# Shaping a minibinder against RimM

The target was RimM from Eubacteriales, a factor that helps the small ribosomal subunit mature. The binding site took in a strand running from Glu92 to Tyr94 and loops around Pro121, Val140 and Ile159. The binder was a 70-residue miniprotein with a short strand and two helices at the interface.

Target sequence: MEKKILIGRVTKPFGITGEIKIESYSGFYDRFEKLETIYLDNELFTIKNVKHKERMTMLKLKECDSRNDAEALVGKKIYMTEKDLLELSEDEFYVRDLIGMEVEDGGEIIGKVKDVLTDRPQDLYVVELSDDRNIMIPAVKEFIKEIDTENKKIRVELIEGMR

Starting binder: SRRVRIPSGLYARLLARLVKFAIENGISPEILVAFIAELAEEFEKYGLEDNEEAAEELLEILFEEMAEYR

A model of the two together, with the target as the first chain:
């Protein structure tokens, strides 16, 4: 049985085309745009559109085309799957996908990821610089600012003297 | 397959301060890596992410100890 995570509830209809207003749990307010499906109680629905106005969130569901449809959903609890939660959680990357990525600091490509050391309490990126020296960059958000797997580029912000 | 996470928050900020201290004091990368491991181990062992006062005390101790290697 697939485990589900409670993330909110349906509060009332919105408009005449089947949109619904929802309340979200703290920490899930921005997550709805990233979900393709949700459960309302035990029934699966497909999200077509998400709108925010101040602290309110409105959903358009594929299966909900009228205000009467929306009224039938009021009071239902909104769940996501544990699988979806894991996919949306942390910046987590496979080492094999990081090897060979270009490393950029201050707008300059400084080298490529040669290895990532994970056999220690703090993971370290080993970057081979253009002059063939290796440096180690701790894998924390203070240094690793963006990982773009599509363009195979990692943007860092290094302290003067780290390279 | 091995995975890498990129933590943020208190730990990440203190680690960056440790690295900055090492650079400013001419501490070798090999020594710095050992102190980074100590910081990481203590954070996990004692749950320091939720105890900024204790985390700052640890960092001060690590600064004093690392300074002996310059």

Every structure and binding outcome here came from computational prediction, not from measurement. Each trial was compared with the parent, meaning the best design up to that point.

## Trial 1: arginines 3 and 13 to glutamate

We begin with two charge reversals. Binder Arg3 lay against target Tyr94 and formed a salt bridge with Glu92, while binder Arg13 touched target Glu142. The modelled interaction got weaker. Glu3 lost the bridge and rested on target Phe28 and Tyr94, and Glu13 hardly reached Glu142. Placing acids near acids was probably unfavorable, and both mutations were dropped.

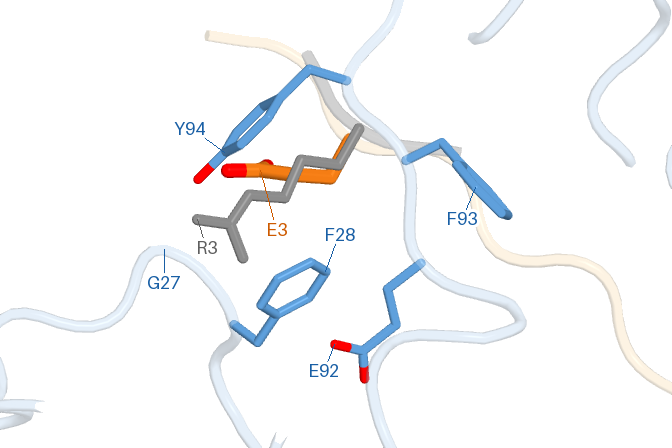
Arginine 3 to glutamate near target Phe28, Glu92 and Tyr94, with the old side chain gray, the new one orange and target residues blue. The close-ups each come from a single predicted structure, whose polar contacts are dashed; only those that persist from model to model count as bonds in the text.

## Trial 2: arginine 3 to phenylalanine, arginine 5 to methionine

Both of these binder arginines formed salt bridges with target Glu92. Replacing them weakened the modelled interaction. Phe3 leaned on target Phe28 and Tyr94, while Met5 only grazed Asp123 and Ala139. Neither touched Glu92, so losing both bridges together was a plausible cost.

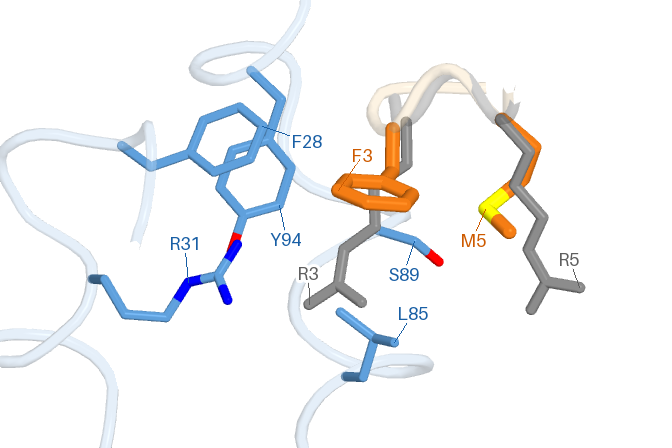
Arginine 3 to phenylalanine and arginine 5 to methionine near target Phe28 and Tyr94, with the old binder overlaid on the new pose.

## Trial 3: arginine 2 to lysine, lysine 20 to glutamate

Binder Arg2 paired its backbone with target Val95 and hydrogen-bonded to Thr118, and binder Lys20 just brushed target Ile159. The modelled interaction was about the same, so the parent stayed. Lys2 lost the Thr118 bond but kept the backbone pairing, which may have mattered more. Glu20 remained peripheral.

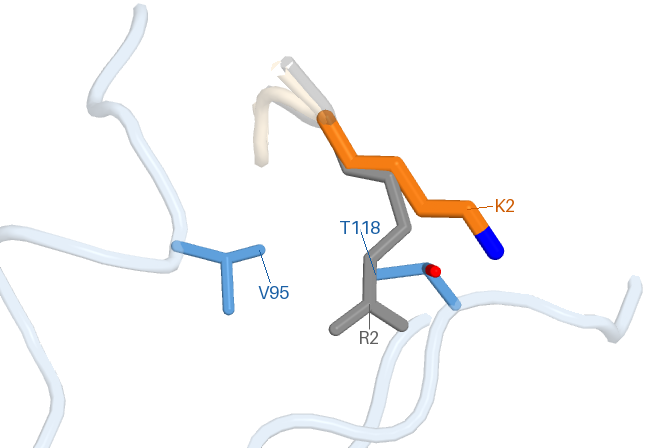
Arginine 2 to lysine beside target Val95 and Thr118, with the old binder overlaid on the new pose.

## Trial 4: isoleucine 6 to arginine, alanine 12 to glycine

Binder Ile6 bonded to the backbone of target Asp91 and nestled among Phe93, Val140, Lys141, Ile144 and Ile147. Binder Ala12 touched target Val140. Little changed in the modelled interaction. Arg6 gave up Asp91, Phe93 and Ile147 but hydrogen-bonded to the target backbone at Ile144 and Lys145, perhaps compensating. Gly12 made only faint contact, and neither mutation was kept.

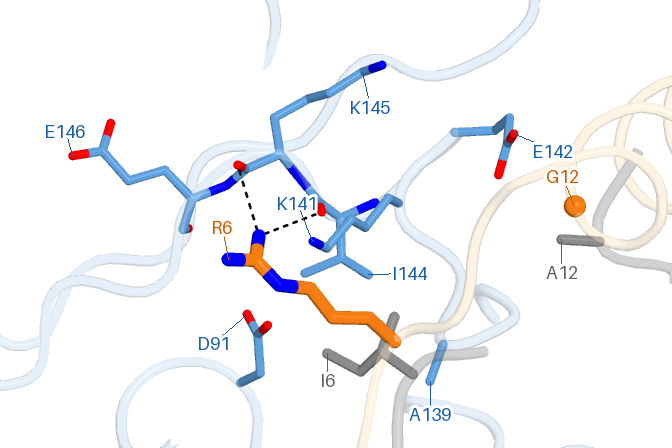
Isoleucine 6 to arginine and alanine 12 to glycine near target Lys141, Glu142, Ile144 and Lys145.

## Trial 5: arginine 3 to isoleucine, isoleucine 36 to phenylalanine

Binder Arg3 held its bridge to target Glu92, and binder Ile36 rested on target Gln122. With both replaced, the modelled interaction held level, leaving the parent in place. Unlike the earlier replacements, Ile3 stayed against target Glu92, and it also met Leu88 and Tyr94. Phe36 extended to target Leu124 and Pro138. Extra packing may have offset the missing bridge.

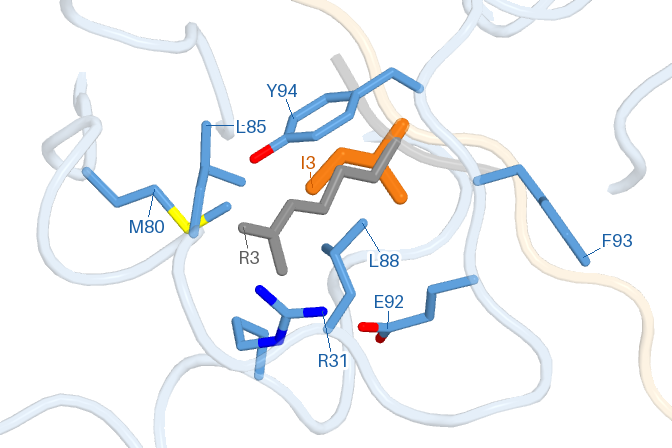
Arginine 3 to isoleucine near target Leu88, Glu92 and Tyr94, with the old binder overlaid on the new pose.

## Trial 6: isoleucine 6 to leucine, alanine 40 to serine

Binder Ile6 sat in its largely hydrophobic pocket, and binder Ala40 touched target Pro121. Again the modelled interaction scarcely moved, and the parent stayed. Leu6 lost target Phe93 and Ile147 but picked up Ala139, while Ser40 hydrogen-bonded to the Pro121 backbone. An added hydrogen bond evidently did not guarantee a gain.

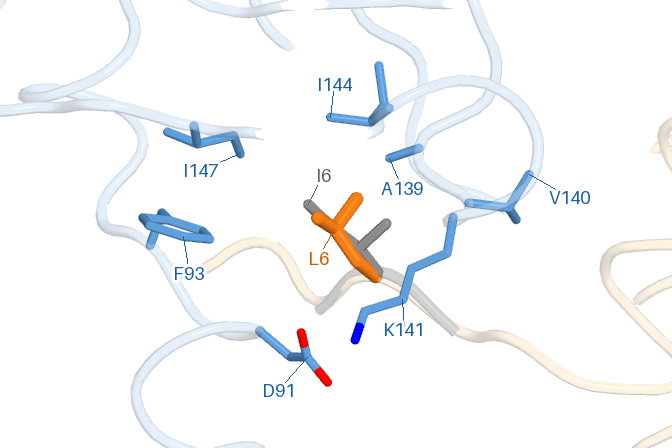
Isoleucine 6 to leucine among target Phe93, Ala139, Val140 and Ile144, with the old binder overlaid on the new pose.

## Trial 7: proline 7 to isoleucine, alanine 12 to serine

Binder Pro7 and Ala12 both touched target Val140, and Pro7 also made a backbone hydrogen bond with Lys141. The modelled interaction got stronger, and this design became the parent. Ile7 paired with the target backbone at both Ala139 and Lys141, and Ser12 bonded to the backbone of Lys141 and Glu142. Elsewhere, binder Arg2 traded target Thr118 for a salt bridge with Asp115 and a bond to Val116.

Why might this have helped? Proline lacks a backbone NH and alanine lacks a hydroxyl, so each mutation supplied a donor for the target's loop. Their shares could not be separated.

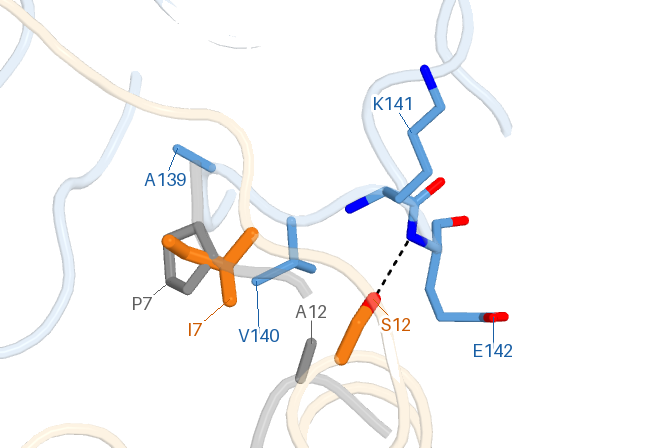
Proline 7 to isoleucine and alanine 12 to serine along target Ala139 to Glu142.

## Trial 8: alanine 40 to glutamate, glutamate 41 to aspartate

Binder Ala40 and Glu41, on the second helix, both lay against target Pro121. These mutations left the modelled interaction much weaker. Glu40 still touched the proline, but the shorter Asp41 had no consistent partner. Since serine had been tolerated at 40, a larger, charged group may have fitted poorly, though the contacts did not explain so large a drop.

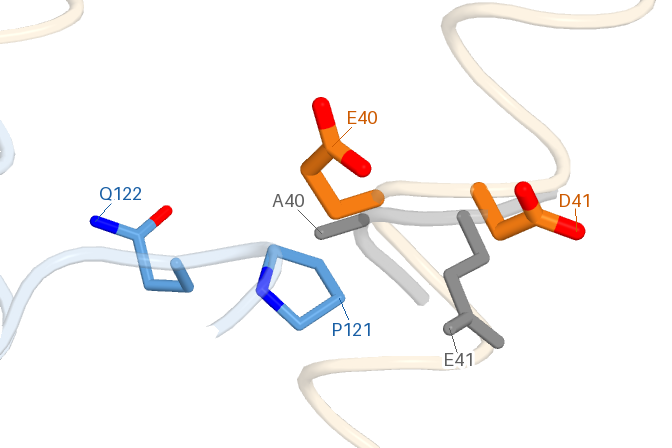
Alanine 40 to glutamate and glutamate 41 to aspartate beside target Pro121 and Gln122.

## Trial 9: valine 4 to threonine, valine 33 to isoleucine

Binder Val4 paired its backbone with target Phe93 and touched Val116, Asp123 and Tyr125. Binder Val33 met target Leu124 and Met136. This pair strengthened the modelled interaction and was carried forward. Thr4 kept the pairing, lay against target Val95 and Val116, and hydrogen-bonded to Asp123, while Ile33 touched only Leu124. Threonine has nearly valine's shape but offers the acid a hydroxyl, making it the likelier contributor.

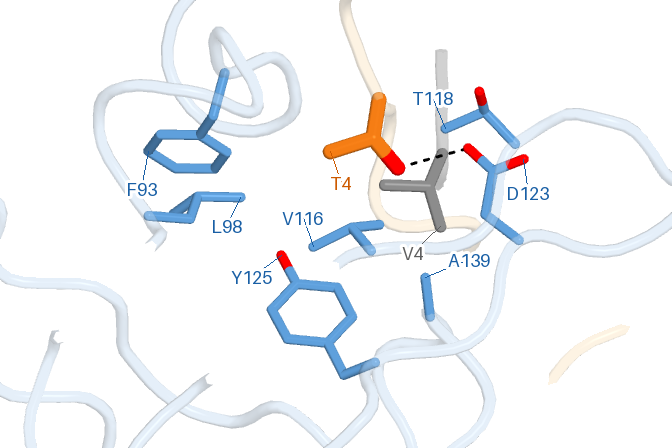
Valine 4 to threonine near target Phe93, Val116, Asp123 and Tyr125.

## Trial 10: threonine 4 to valine, tyrosine 11 to leucine

Binder Thr4 bonded to target Asp123, while binder Tyr11 bonded to target Gln122 and touched Val140. A weaker modelled interaction followed. Val4 could not make the Asp123 hydrogen bond, Leu11 scarcely reached Gln122, and binder Leu15 slipped off target Pro138 and Val140. Either lost hydroxyl could have been responsible, and the parent retained both.

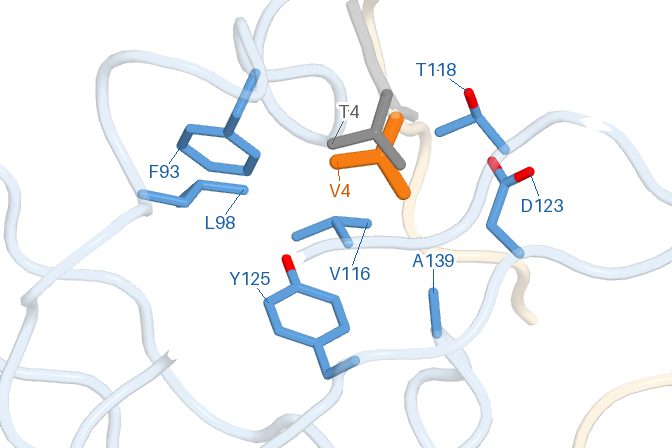
Threonine 4 to valine near target Phe93, Val116, Asp123 and Tyr125.

## Trial 11: arginine 5 to tryptophan, serine 8 to glutamine

Binder Arg5 touched target Asp91 and bridged to Glu92, and binder Ser8 lay against target Lys141. The modelled interaction came out weaker. Trp5 rested on Glu92 alone, Gln8 stayed on Lys141, and binder Leu15 lost target Val140. Tryptophan's bulk may have suited this polar patch poorly, but Gln8 could also have been the cause.

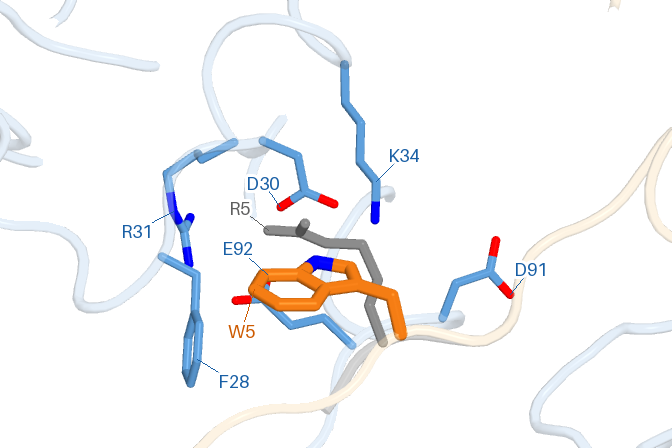
Arginine 5 to tryptophan near target Lys34, Asp91 and Glu92.

## Trial 12: arginine 2 to asparagine, isoleucine 33 to valine

Binder Arg2 engaged target Val95, Asp115 and Val116, and binder Ile33 touched target Leu124. There was no real change in the modelled interaction, or in the parent. Asn2 lost Asp115 and Val116 but kept its backbone bond to Val95, and Val33 still met Leu124. As with Lys2, the main chain seemed to be what counted.

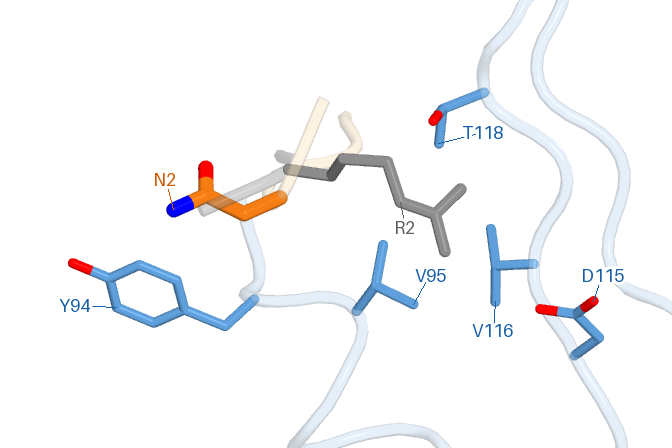
Arginine 2 to asparagine near target Tyr94, Val95, Asp115 and Val116.

## Trial 13: arginine 5 to methionine, isoleucine 7 to tyrosine

Binder Arg5 bridged to target Glu92, and binder Ile7 paired with the backbone of target Ala139 and Lys141. The modelled interaction stayed comparable, and neither mutation was adopted. Met5 lay along target Lys34, Asp91 and Glu92, suggesting that its bridge was dispensable with binder Arg3 present. Tyr7 preserved the backbone bonds, which apparently did not require isoleucine.

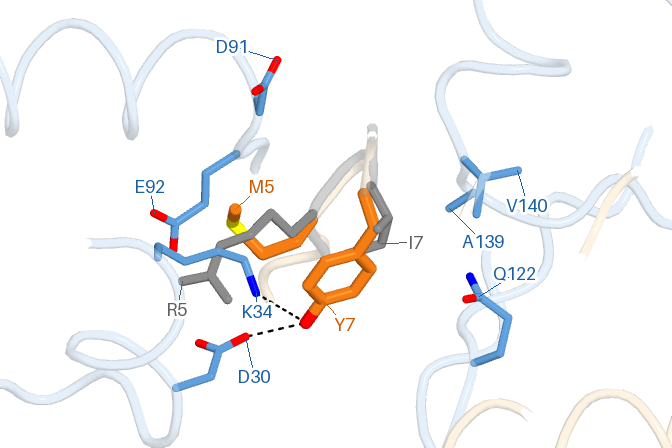
Arginine 5 to methionine and isoleucine 7 to tyrosine near target Lys34, Glu92, Ala139 and Val140.

## Trial 14: lysine 20 to proline, isoleucine 23 to valine

Binder Lys20 touched target Ile159, and binder Ile23 covered Ile159, Gly161 and Met162. Here the modelled interaction weakened. Pro20 still met Ile159, but Val23 reached only Gly161, and binder Ser12 lost its bonds to the target backbone. Proline may have distorted the first helix, while the shorter valine gave up packing.

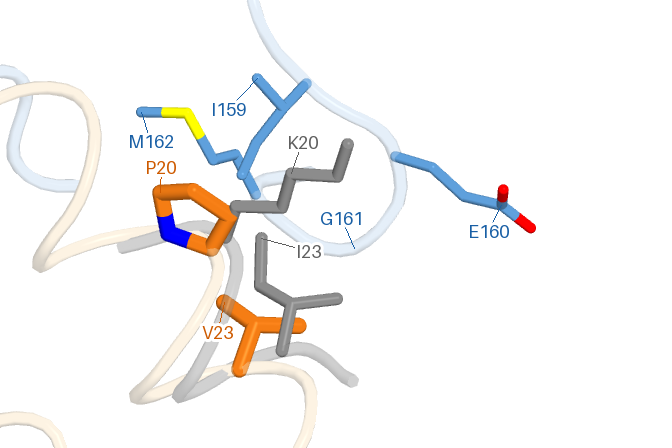
Isoleucine 23 to valine and lysine 20 to proline beside target Ile159 to Met162.

## Trial 15: valine 19 to alanine, isoleucine 33 to phenylalanine

Binder Val19 sat against target Phe143, Ile159 and Met162, and binder Ile33 against target Leu124. The modelled interaction was essentially unchanged, so the parent remained. Ala19 nearly withdrew from the surface, whereas Phe33 spread over target Leu124, Met136 and Pro138. A loss and a gain may have cancelled.

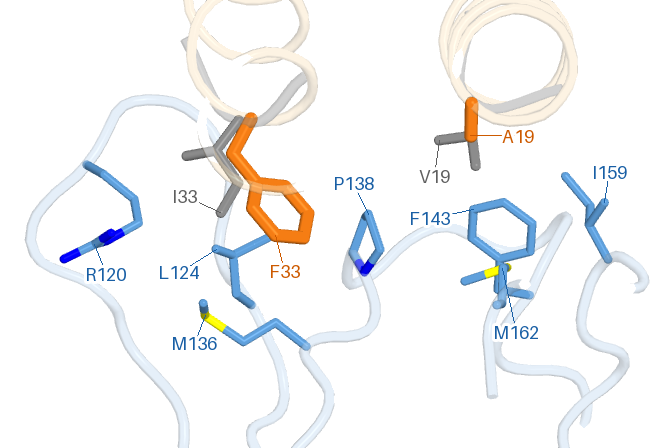
Isoleucine 33 to phenylalanine and valine 19 to alanine near target Leu124, Met136, Phe143 and Ile159.

## Trial 16: serine 12 to valine, alanine 16 to arginine

Binder Ser12 bonded to the backbone of target Lys141 and Glu142, and binder Ala16 fitted against Glu142 and Phe143. The modelled interaction became far weaker. No reliable pose emerged, so the new contacts could not be read. Glycine, alanine and serine had all been accommodated at 12, so crowding by valine, arginine or both seemed plausible.

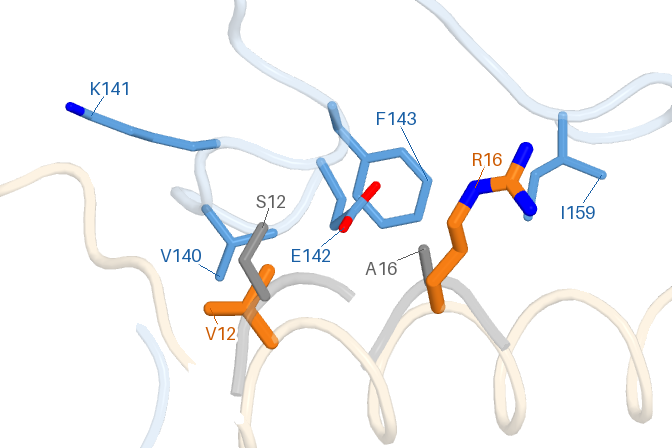
Alanine 16 to arginine and serine 12 to valine, with target Val140 to Phe143 and Ile159.

## Trial 17: arginine 5 to tyrosine, isoleucine 33 to leucine

Binder Arg5 touched target Asp91 and bridged to Glu92, and binder Ile33 met target Leu124. The modelled interaction remained much as before, and the parent stood. Tyr5 hydrogen-bonded to Glu92, perhaps standing in for the bridge, and Leu33 kept the Leu124 contact.

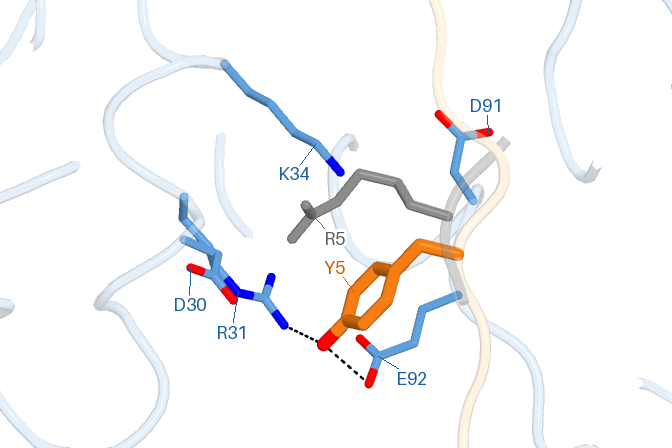
Arginine 5 to tyrosine near target Lys34, Asp91 and Glu92.

## The resulting design

The best design came from trial 9 and carried valine 4 to threonine, proline 7 to isoleucine, alanine 12 to serine and valine 33 to isoleucine. Its modelled interaction was far stronger than the starting binder's, and its interface was predicted with confidence.

Final binder: SRRTRIISGLYSRLLARLVKFAIENGISPEILIAFIAELAEEFEKYGLEDNEEAAEELLEILFEEMAEYR

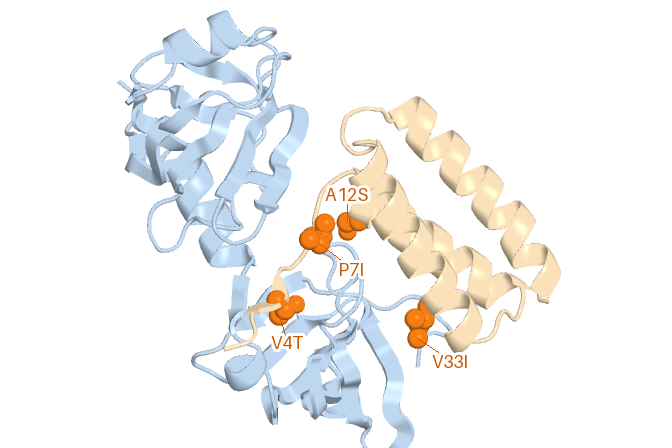
The whole final complex, with the target pale blue, the binder pale orange and side chains that differ from the start as orange spheres.

## What RimM wanted from a binder

The predictions favored backbone pairing from binder positions 2, 4 and 6 to target Val95, Phe93 and Asp91, and from a non-proline residue at 7 to Ala139 and Lys141. They also favored hydroxyls, with binder Thr4 facing target Asp123, Tyr11 facing Gln122, and Ser12 facing the backbone of Lys141 and Glu142. Because mutations came in pairs, these individual credits remained inferences.

Binder Ile6, Leu15, Val19 and Ile23 supplied hydrophobic packing along the target from Pro138 to Met162. Position 33 accepted varied hydrophobic side chains against target Leu124, and position 2 tolerated other polar ones. Every design that held its ground kept an arginine at 3 or 5, near target Glu92.

The predictions disfavored acids at binder positions 3 and 13, tryptophan at 5 paired with glutamine at 8, and proline at 20 paired with a shorter residue at 23. Above all, they favored keeping binder positions 12, 16 and 40 small and leaving Glu41 within reach of target Pro121.